# A nanobody against a bacterial VOC domain-containing protein

A long, charged arginine sat on a loop of the target, a bacterial VOC domain-containing protein, in a site that also took in a helix end and methionine-bearing strands. Every structure and binding effect here was computed, not measured.

Target sequence: MQIGTTSLLVDNQEKALQFYTELLGFNKKTDLMIGSDYRWLTVTASTAAGEVELLLQPMMFPEAKAYQETLYRVGSPFIAFRTANIQDDYERLKAAGVIFRMEPTKMEQGMVSSFFEDGCGNIIHLYQL

Starting nanobody (VHH) sequence: QVQLVETGGGLVQPGGSLRLSCTASGYKFEWFGHNWVRQAPGKGLEWLSGIAPFNGYTYYVDSVKGRFTISRDNAKNTLYLQMNSLQPDDTAVYFCARAFFLGHIVIFDYWGQGTQVTVSS

Computed backbone of the complex, before any changes:
Amino acid sequence: MQIGTTSLLVDNQEKALQFYTELLGFNKKTDLMIGSDYRWLTVTASTAAGEVELLLQPMMFPEAKAYQETLYRVGSPFIAFRTANIQDDYERLKAAGVIFRMEPTKMEQGMVSSFFEDGCGNIIHLYQL
Amino acid sequence: QVQLVETGGGLVQPGGSLRLSCTASGYKFEWFGHNWVRQAPGKGLEWLSGIAPFNGYTYYVDSVKGRFTISRDNAKNTLYLQMNSLQPDDTAVYFCARAFFLGHIVIFDYWGQGTQVTVSS
């Protein structure tokens, strides 16, 4: 058993796809219509086999929208991405126009953290161990 | 080095007002959440109010809503607590604390030394 898919709530799937592929450099993995109304849309951080797919999930319930809005309002990240070189990623992403809320900052116990917006309603925690 | 210093405590009569300040140094102030916590004599810590990192959303424990107002001035690296309609049971040491999210858990990683507020006739 493996974790194959995790989800991120987005306000607009096409906008999210553009951000995660063009700005973050992720790859579109799955893009299927299920029935007439649901787009199953995923991205991966690399093309390696067995990569976890990030589902760019529309908010289909008022409670899902309230959850995302609450996290954003209190400054809580929706999800965290680990990187081997946070400074290189920060410089590349900032130059690409990604809005950073916190630049790479060394925290206690040696973790380096940064926070950026995905433009889709979320704050993302980027960290290096 | 990260430092937080509370000022503005003192003696005030019941019904009076007081404004506490917490001046921060050693970090980018708006990147972190900030909170006021108090400890009455012989009691545990009581969280009162907080300001979220980044967008500055404010929140309060119900017992102080309408009497206390939290605010910040990012240019001055300063957190404030305006306290109105003070009563003797507001007597406590008041601390400011820096906060950040690790996942959905709020961590209070640095604290000031506290400032004494005494409400008595």

Numbering runs sequentially along each chain, not by an antibody scheme. Each mutant was built on the template, the best design up to that point.

## The CDR loops around target Tyr67, Arg73 and Arg101

With the starting design as the baseline, W31Y+H104F lowered predicted affinity. Binder Trp31 in CDR1 had hydrogen-bonded to the target's Arg101 backbone and rested on Met102 and Glu103. Binder His104 in CDR3 had hydrogen-bonded to target Tyr67 and Ser76 and leaned on Leu71. The mutant could not be placed reliably, and neither change could be blamed alone.

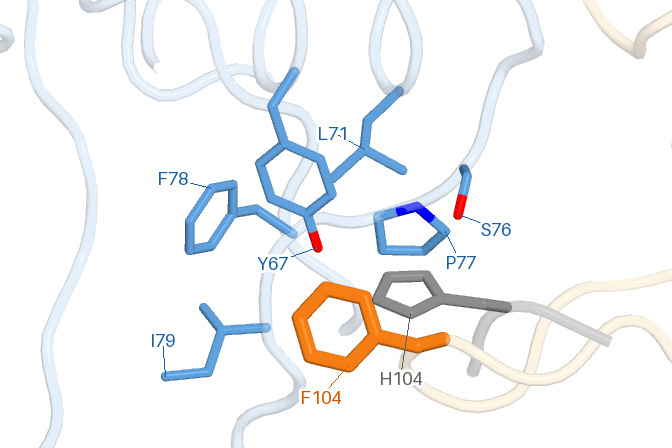
H104F, with the old side chain gray, the new one orange, and target residues including Tyr67, Leu71 and Ser76 blue. Each close-up shows one of several predicted models, with close polar atoms joined by dashes; the text goes by what most predictions agree on, which may be fewer bonds.

Should the binder carry Y57H, its affinity was expected to hold roughly steady. Either ring at this CDR2 position lay against target Arg73, which suggested that the smaller one sufficed. The template kept Tyr57.

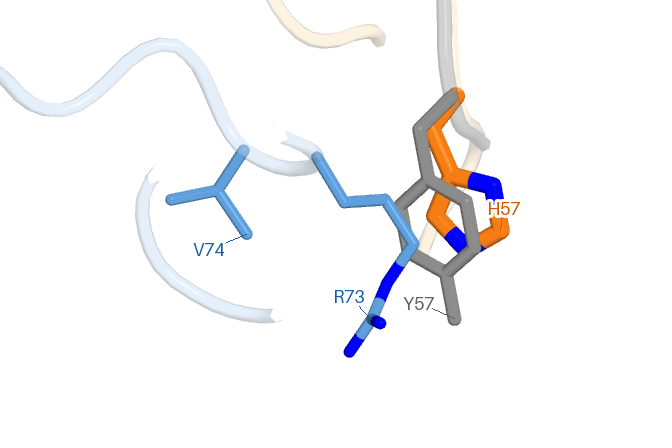
Y57H beside target Arg73 and Val74.

The call for F54Y was that predicted binding stayed about flat. Binder Phe54 in CDR2 had touched target Gly75, Arg101, Phe115 and Ile123. Tyrosine retained only Arg101 but added a hydrogen bond to its backbone, perhaps an even trade. The change was not adopted.

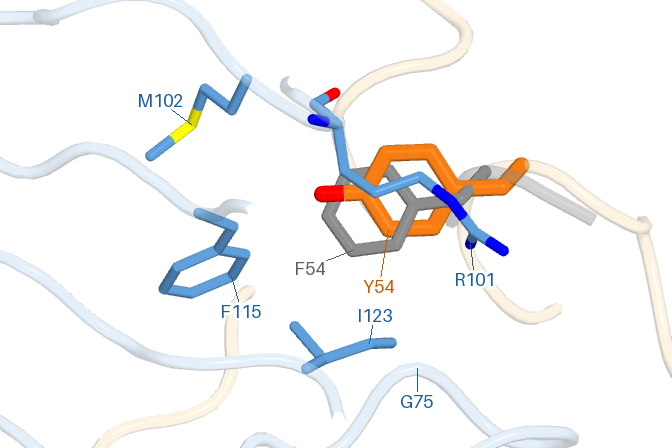
F54Y among target Gly75, Arg101, Phe115 and Ile123.

Relative to the template, Y57W+D109Y made the nanobody a poorer predicted binder. Binder Tyr57 had lain against target Arg73, while binder Asp109 only grazed target Glu108. Both side chains grew, but without a trustworthy model of the complex the cause stayed unclear.

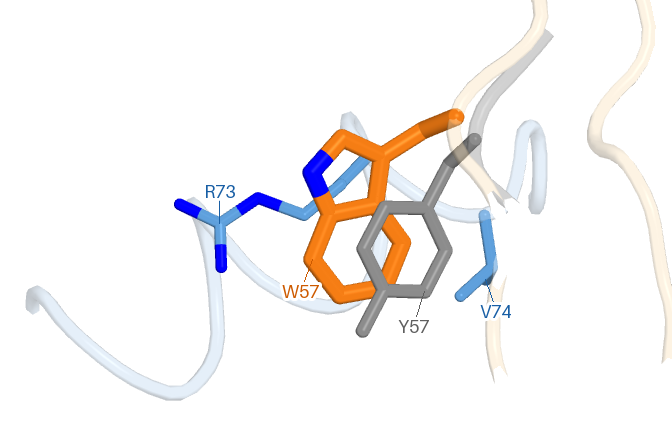
Y57W next to target Arg73 and Val74.

Introducing A52Y+N55D greatly decreased computed affinity. Binder Ala52 had sat against target Val74, and binder Asn55 had hydrogen-bonded to the backbone of target Tyr72 and Arg73. No dependable placement emerged. Tyrosine may have been too bulky, or aspartate, whose charged side chain donates no hydrogen bond, may have been repelled by carbonyls at the helix end.

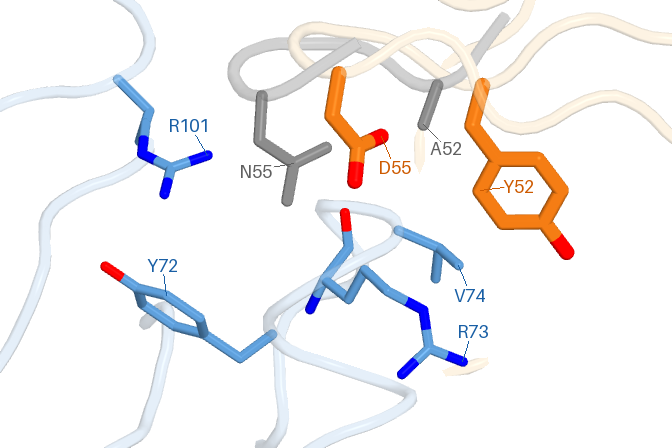
A52Y+N55D near target Tyr72, Arg73 and Val74.

## CDR3 at the target helix

Taking the template as the baseline, H104Q raised predicted affinity. Glutamine preserved the hydrogen bond to target Tyr67 and the contact with Leu71, and exchanged the bond to Ser76 for one to the Phe78 backbone. Its flexible amide, both donor and acceptor, probably met these polar groups better than a rigid ring could. This mutant became the template.

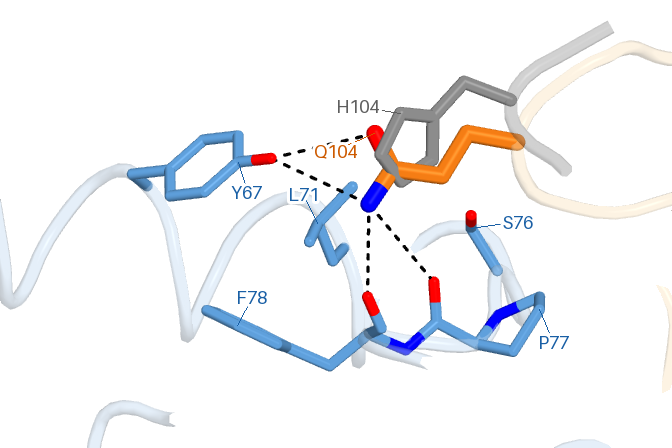
H104Q with target Tyr67, Leu71, Ser76 and Phe78.

Should the binder carry Q104H+F108L, its affinity was expected to fall. Histidine returned to target Ser76 and gave up the Phe78 backbone, while binder position 108 made no lasting contact in either form. Binder Phe100 gained target Met111, Ser113 and Phe115, but binder Trp31 lost its bond to target Arg101, and binder Phe54 left target Gly75 and Ile123. The reversion plausibly explained the drop, though F108L was not tested alone.

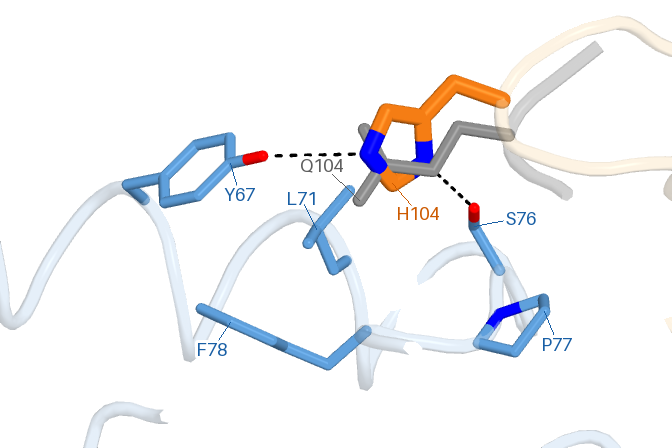
Q104H with target Tyr67, Ser76 and Phe78.

For Q104F, the call was that predicted binding went sharply down. Phenylalanine rested against target Tyr67 and Leu71 but could not reproduce glutamine's hydrogen bonds, and the bond from binder Trp31 to target Arg101 also disappeared. Nonpolar contact seemed a poor substitute here.

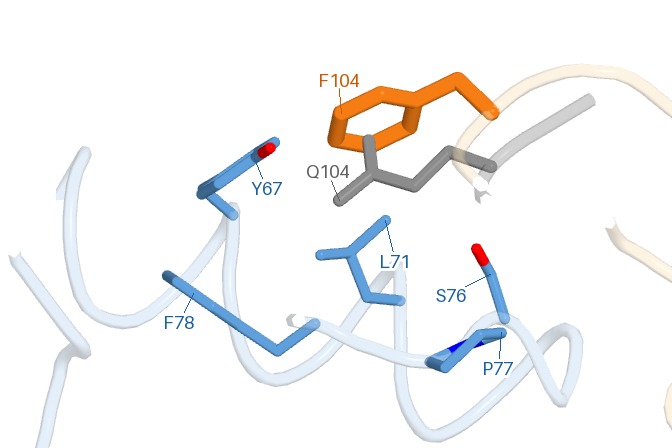
Q104F beside target Tyr67, Leu71 and Phe78.

## The target's glutamates

Compared with the template, W31R+Y57W gave a poorer binder in the model. Binder Arg31 kept the target Arg101 backbone bond and Met102 contact, and formed a salt bridge with target Glu103, as did binder Lys28. Binder Trp57 lay on target Arg73 as tyrosine had. These contacts did not explain the loss.

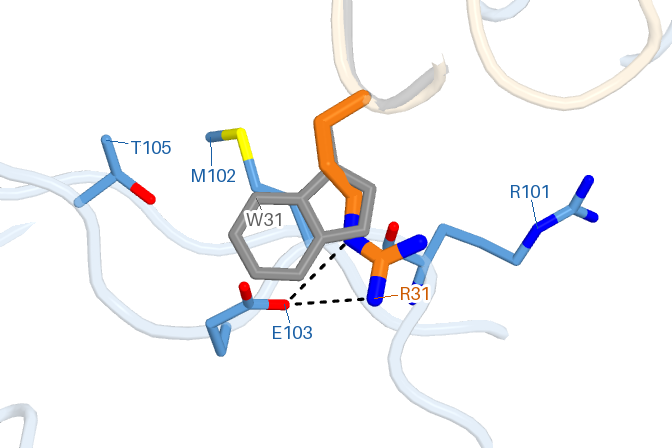
W31R near target Arg101, Met102 and Glu103.

Introducing D109R decreased predicted affinity. Binder Asp109 had only brushed target Met107 in this template, whereas arginine reached target Glu108 and formed a salt bridge. Binder Phe100 also gained target Phe115. The ion pair may not have repaid the cost of shedding water and immobilizing a long side chain.

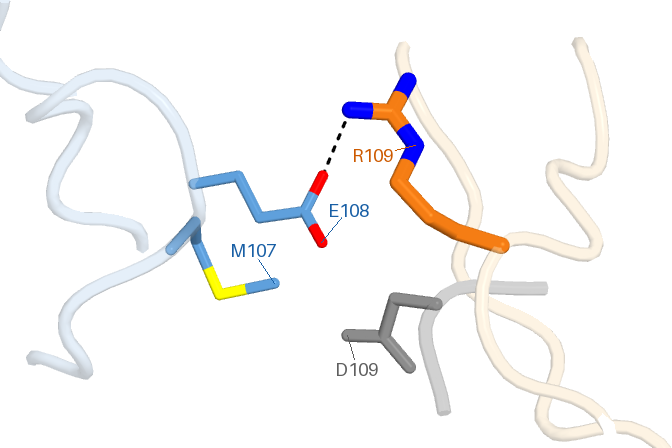
D109R beside target Met107 and Glu108.

## CDR3 between target Tyr67 and Phe78

Against the template baseline, Q104F+I107L lowered modelled affinity steeply. Binder Phe104 touched target Leu71 and Phe78, without the hydrogen bonds to Tyr67 and the Phe78 backbone. Binder position 107 had no persistent contact before or after. Q104F alone had already caused a large drop, making it the likelier cause.

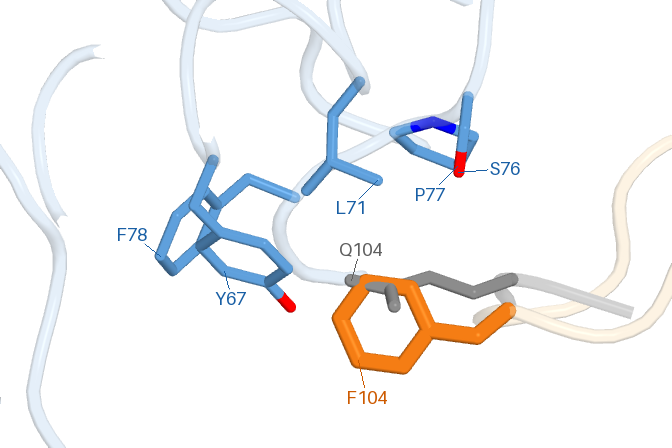
Q104F among target Tyr67, Leu71 and Phe78.

Were the binder to carry Q104T, its affinity was expected to fall. Threonine only skimmed target Tyr67, Ser76 and Pro77. Although polar, it was probably too short to reach glutamine's partners. The template retained Gln104.

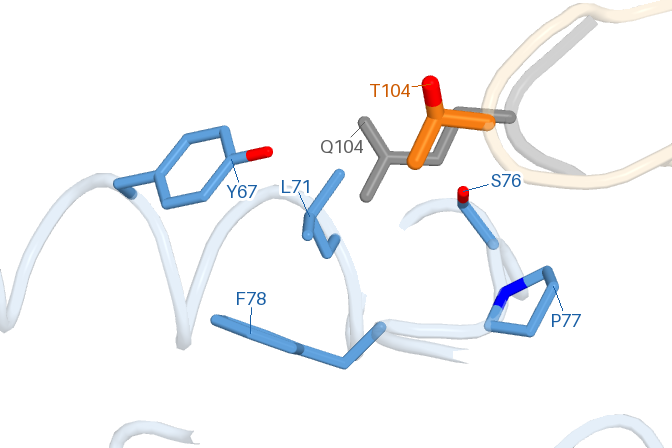
Q104T near target Tyr67, Ser76 and Pro77.

## CDR2 over target Val74 and Arg101

The call for A52I+Y110K was that computed binding went far down. Binder Ile52 still met target Val74, and binder Lys110 formed a salt bridge with target Glu108, which tyrosine had scarcely reached in this template. Binder Tyr59 gained a hydrogen bond to target Arg73, but binder Trp31 lost its bond to target Arg101, and binder Phe54 left target Gly75 and Phe115. Bulk at position 52 may have shifted CDR2, although the two changes were not separated.

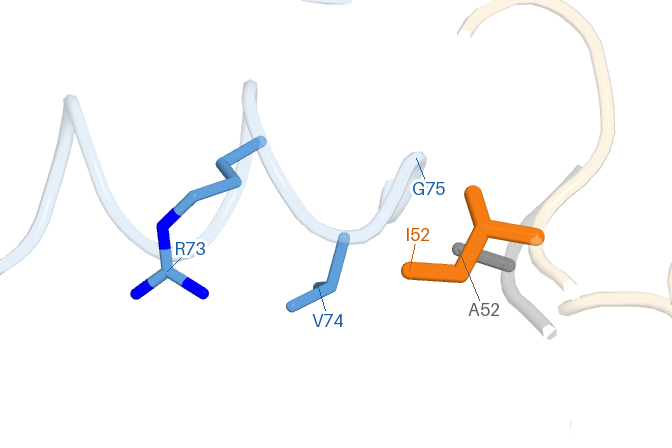
A52I beside target Arg73, Val74 and Gly75.

Relative to the template, F54I made the nanobody a better predicted binder. Isoleucine kept target Arg101 while giving up Gly75, Phe115 and Ile123, and binder Trp31 lost its hydrogen bond to the target backbone. The contacts did not account for the gain, though a compact aliphatic side chain may have fitted more easily than either aromatic ring. Ile54 joined Gln104 in the template.

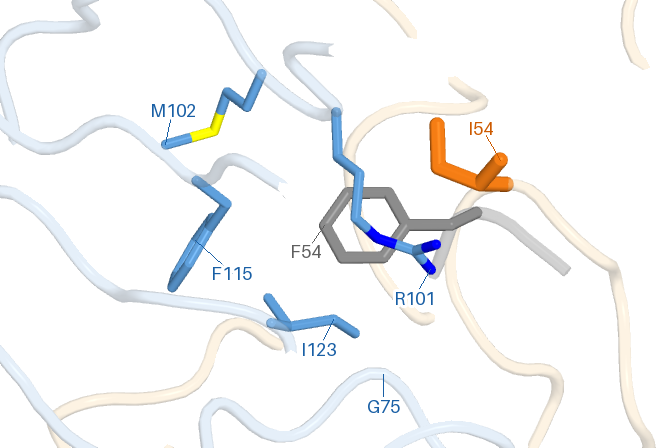
F54I among target Gly75, Arg101, Phe115 and Ile123.

## Along the CDR3 loop

Introducing Q104F into this template greatly decreased predicted affinity. Glutamine had still bonded to target Tyr67 and the Phe78 backbone, and the mutant gave no reliable bound structure. The preference for a polar side chain apparently survived the change in CDR2.

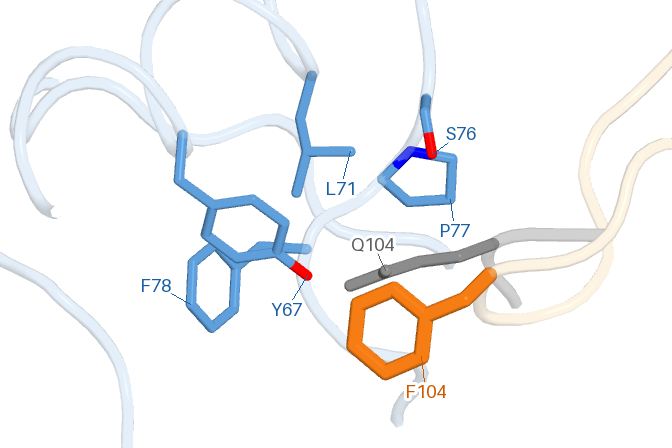
Q104F with target Tyr67, Leu71 and Phe78.

With the template as the baseline, A99Q+V106P raised predicted affinity. Neither binder position held a stable target contact before or after, but binder Tyr110 now lay against target Glu108 and hydrogen-bonded to it. Proline restricts the backbone, so an indirect effect on CDR3 shape was plausible, but neither change could be credited alone. Both were kept.

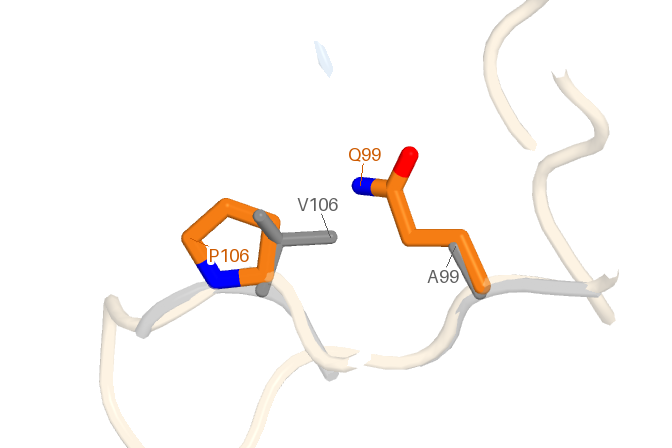
A99Q+V106P, with no target residue near enough to be drawn.

## The whole interface

The best design carried F54I+A99Q+H104Q+V106P. It was predicted to bind far better than the start, and its interface was modelled with confidence.

Final sequence: QVQLVETGGGLVQPGGSLRLSCTASGYKFEWFGHNWVRQAPGKGLEWLSGIAPINGYTYYVDSVKGRFTISRDNAKNTLYLQMNSLQPDDTAVYFCARQFFLGQIPIFDYWGQGTQVTVSS

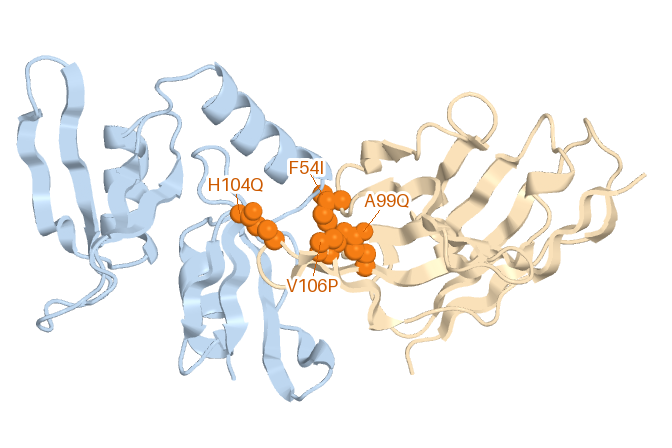
The final complex, with the target pale blue, the binder pale orange, and side chains differing from the start as orange spheres.

The predictions most clearly favored glutamine at binder position 104, long and polar enough to bond to target Tyr67 and the Phe78 backbone. In CDR2 they preferred Ile54 to an aromatic ring against target Arg101, and accepted tyrosine or histidine at 57 against target Arg73. They also supported keeping small Ala52 at target Val74 and the donor Asn55 at the target Arg73 backbone, though only paired changes tested these. Binder Gln99 and Pro106 were favored as a pair.

Hydrophobic and aromatic side chains carried the rest of the modelled interface. Binder Trp31, Phe32, Phe100 and Leu102 together covered target Met102, Met107 and Met111, binder Phe101 lay along target Val74 to Pro77, and binder Tyr110 bonded to target Glu108.

The predictions disfavored phenylalanine or a short side chain at binder position 104 and, less certainly, bulk at 52 or tryptophan at 57. They also gave no support to adding positive charge opposite target Glu103 or Glu108: every mutant that did so formed a salt bridge and was still predicted to bind more weakly.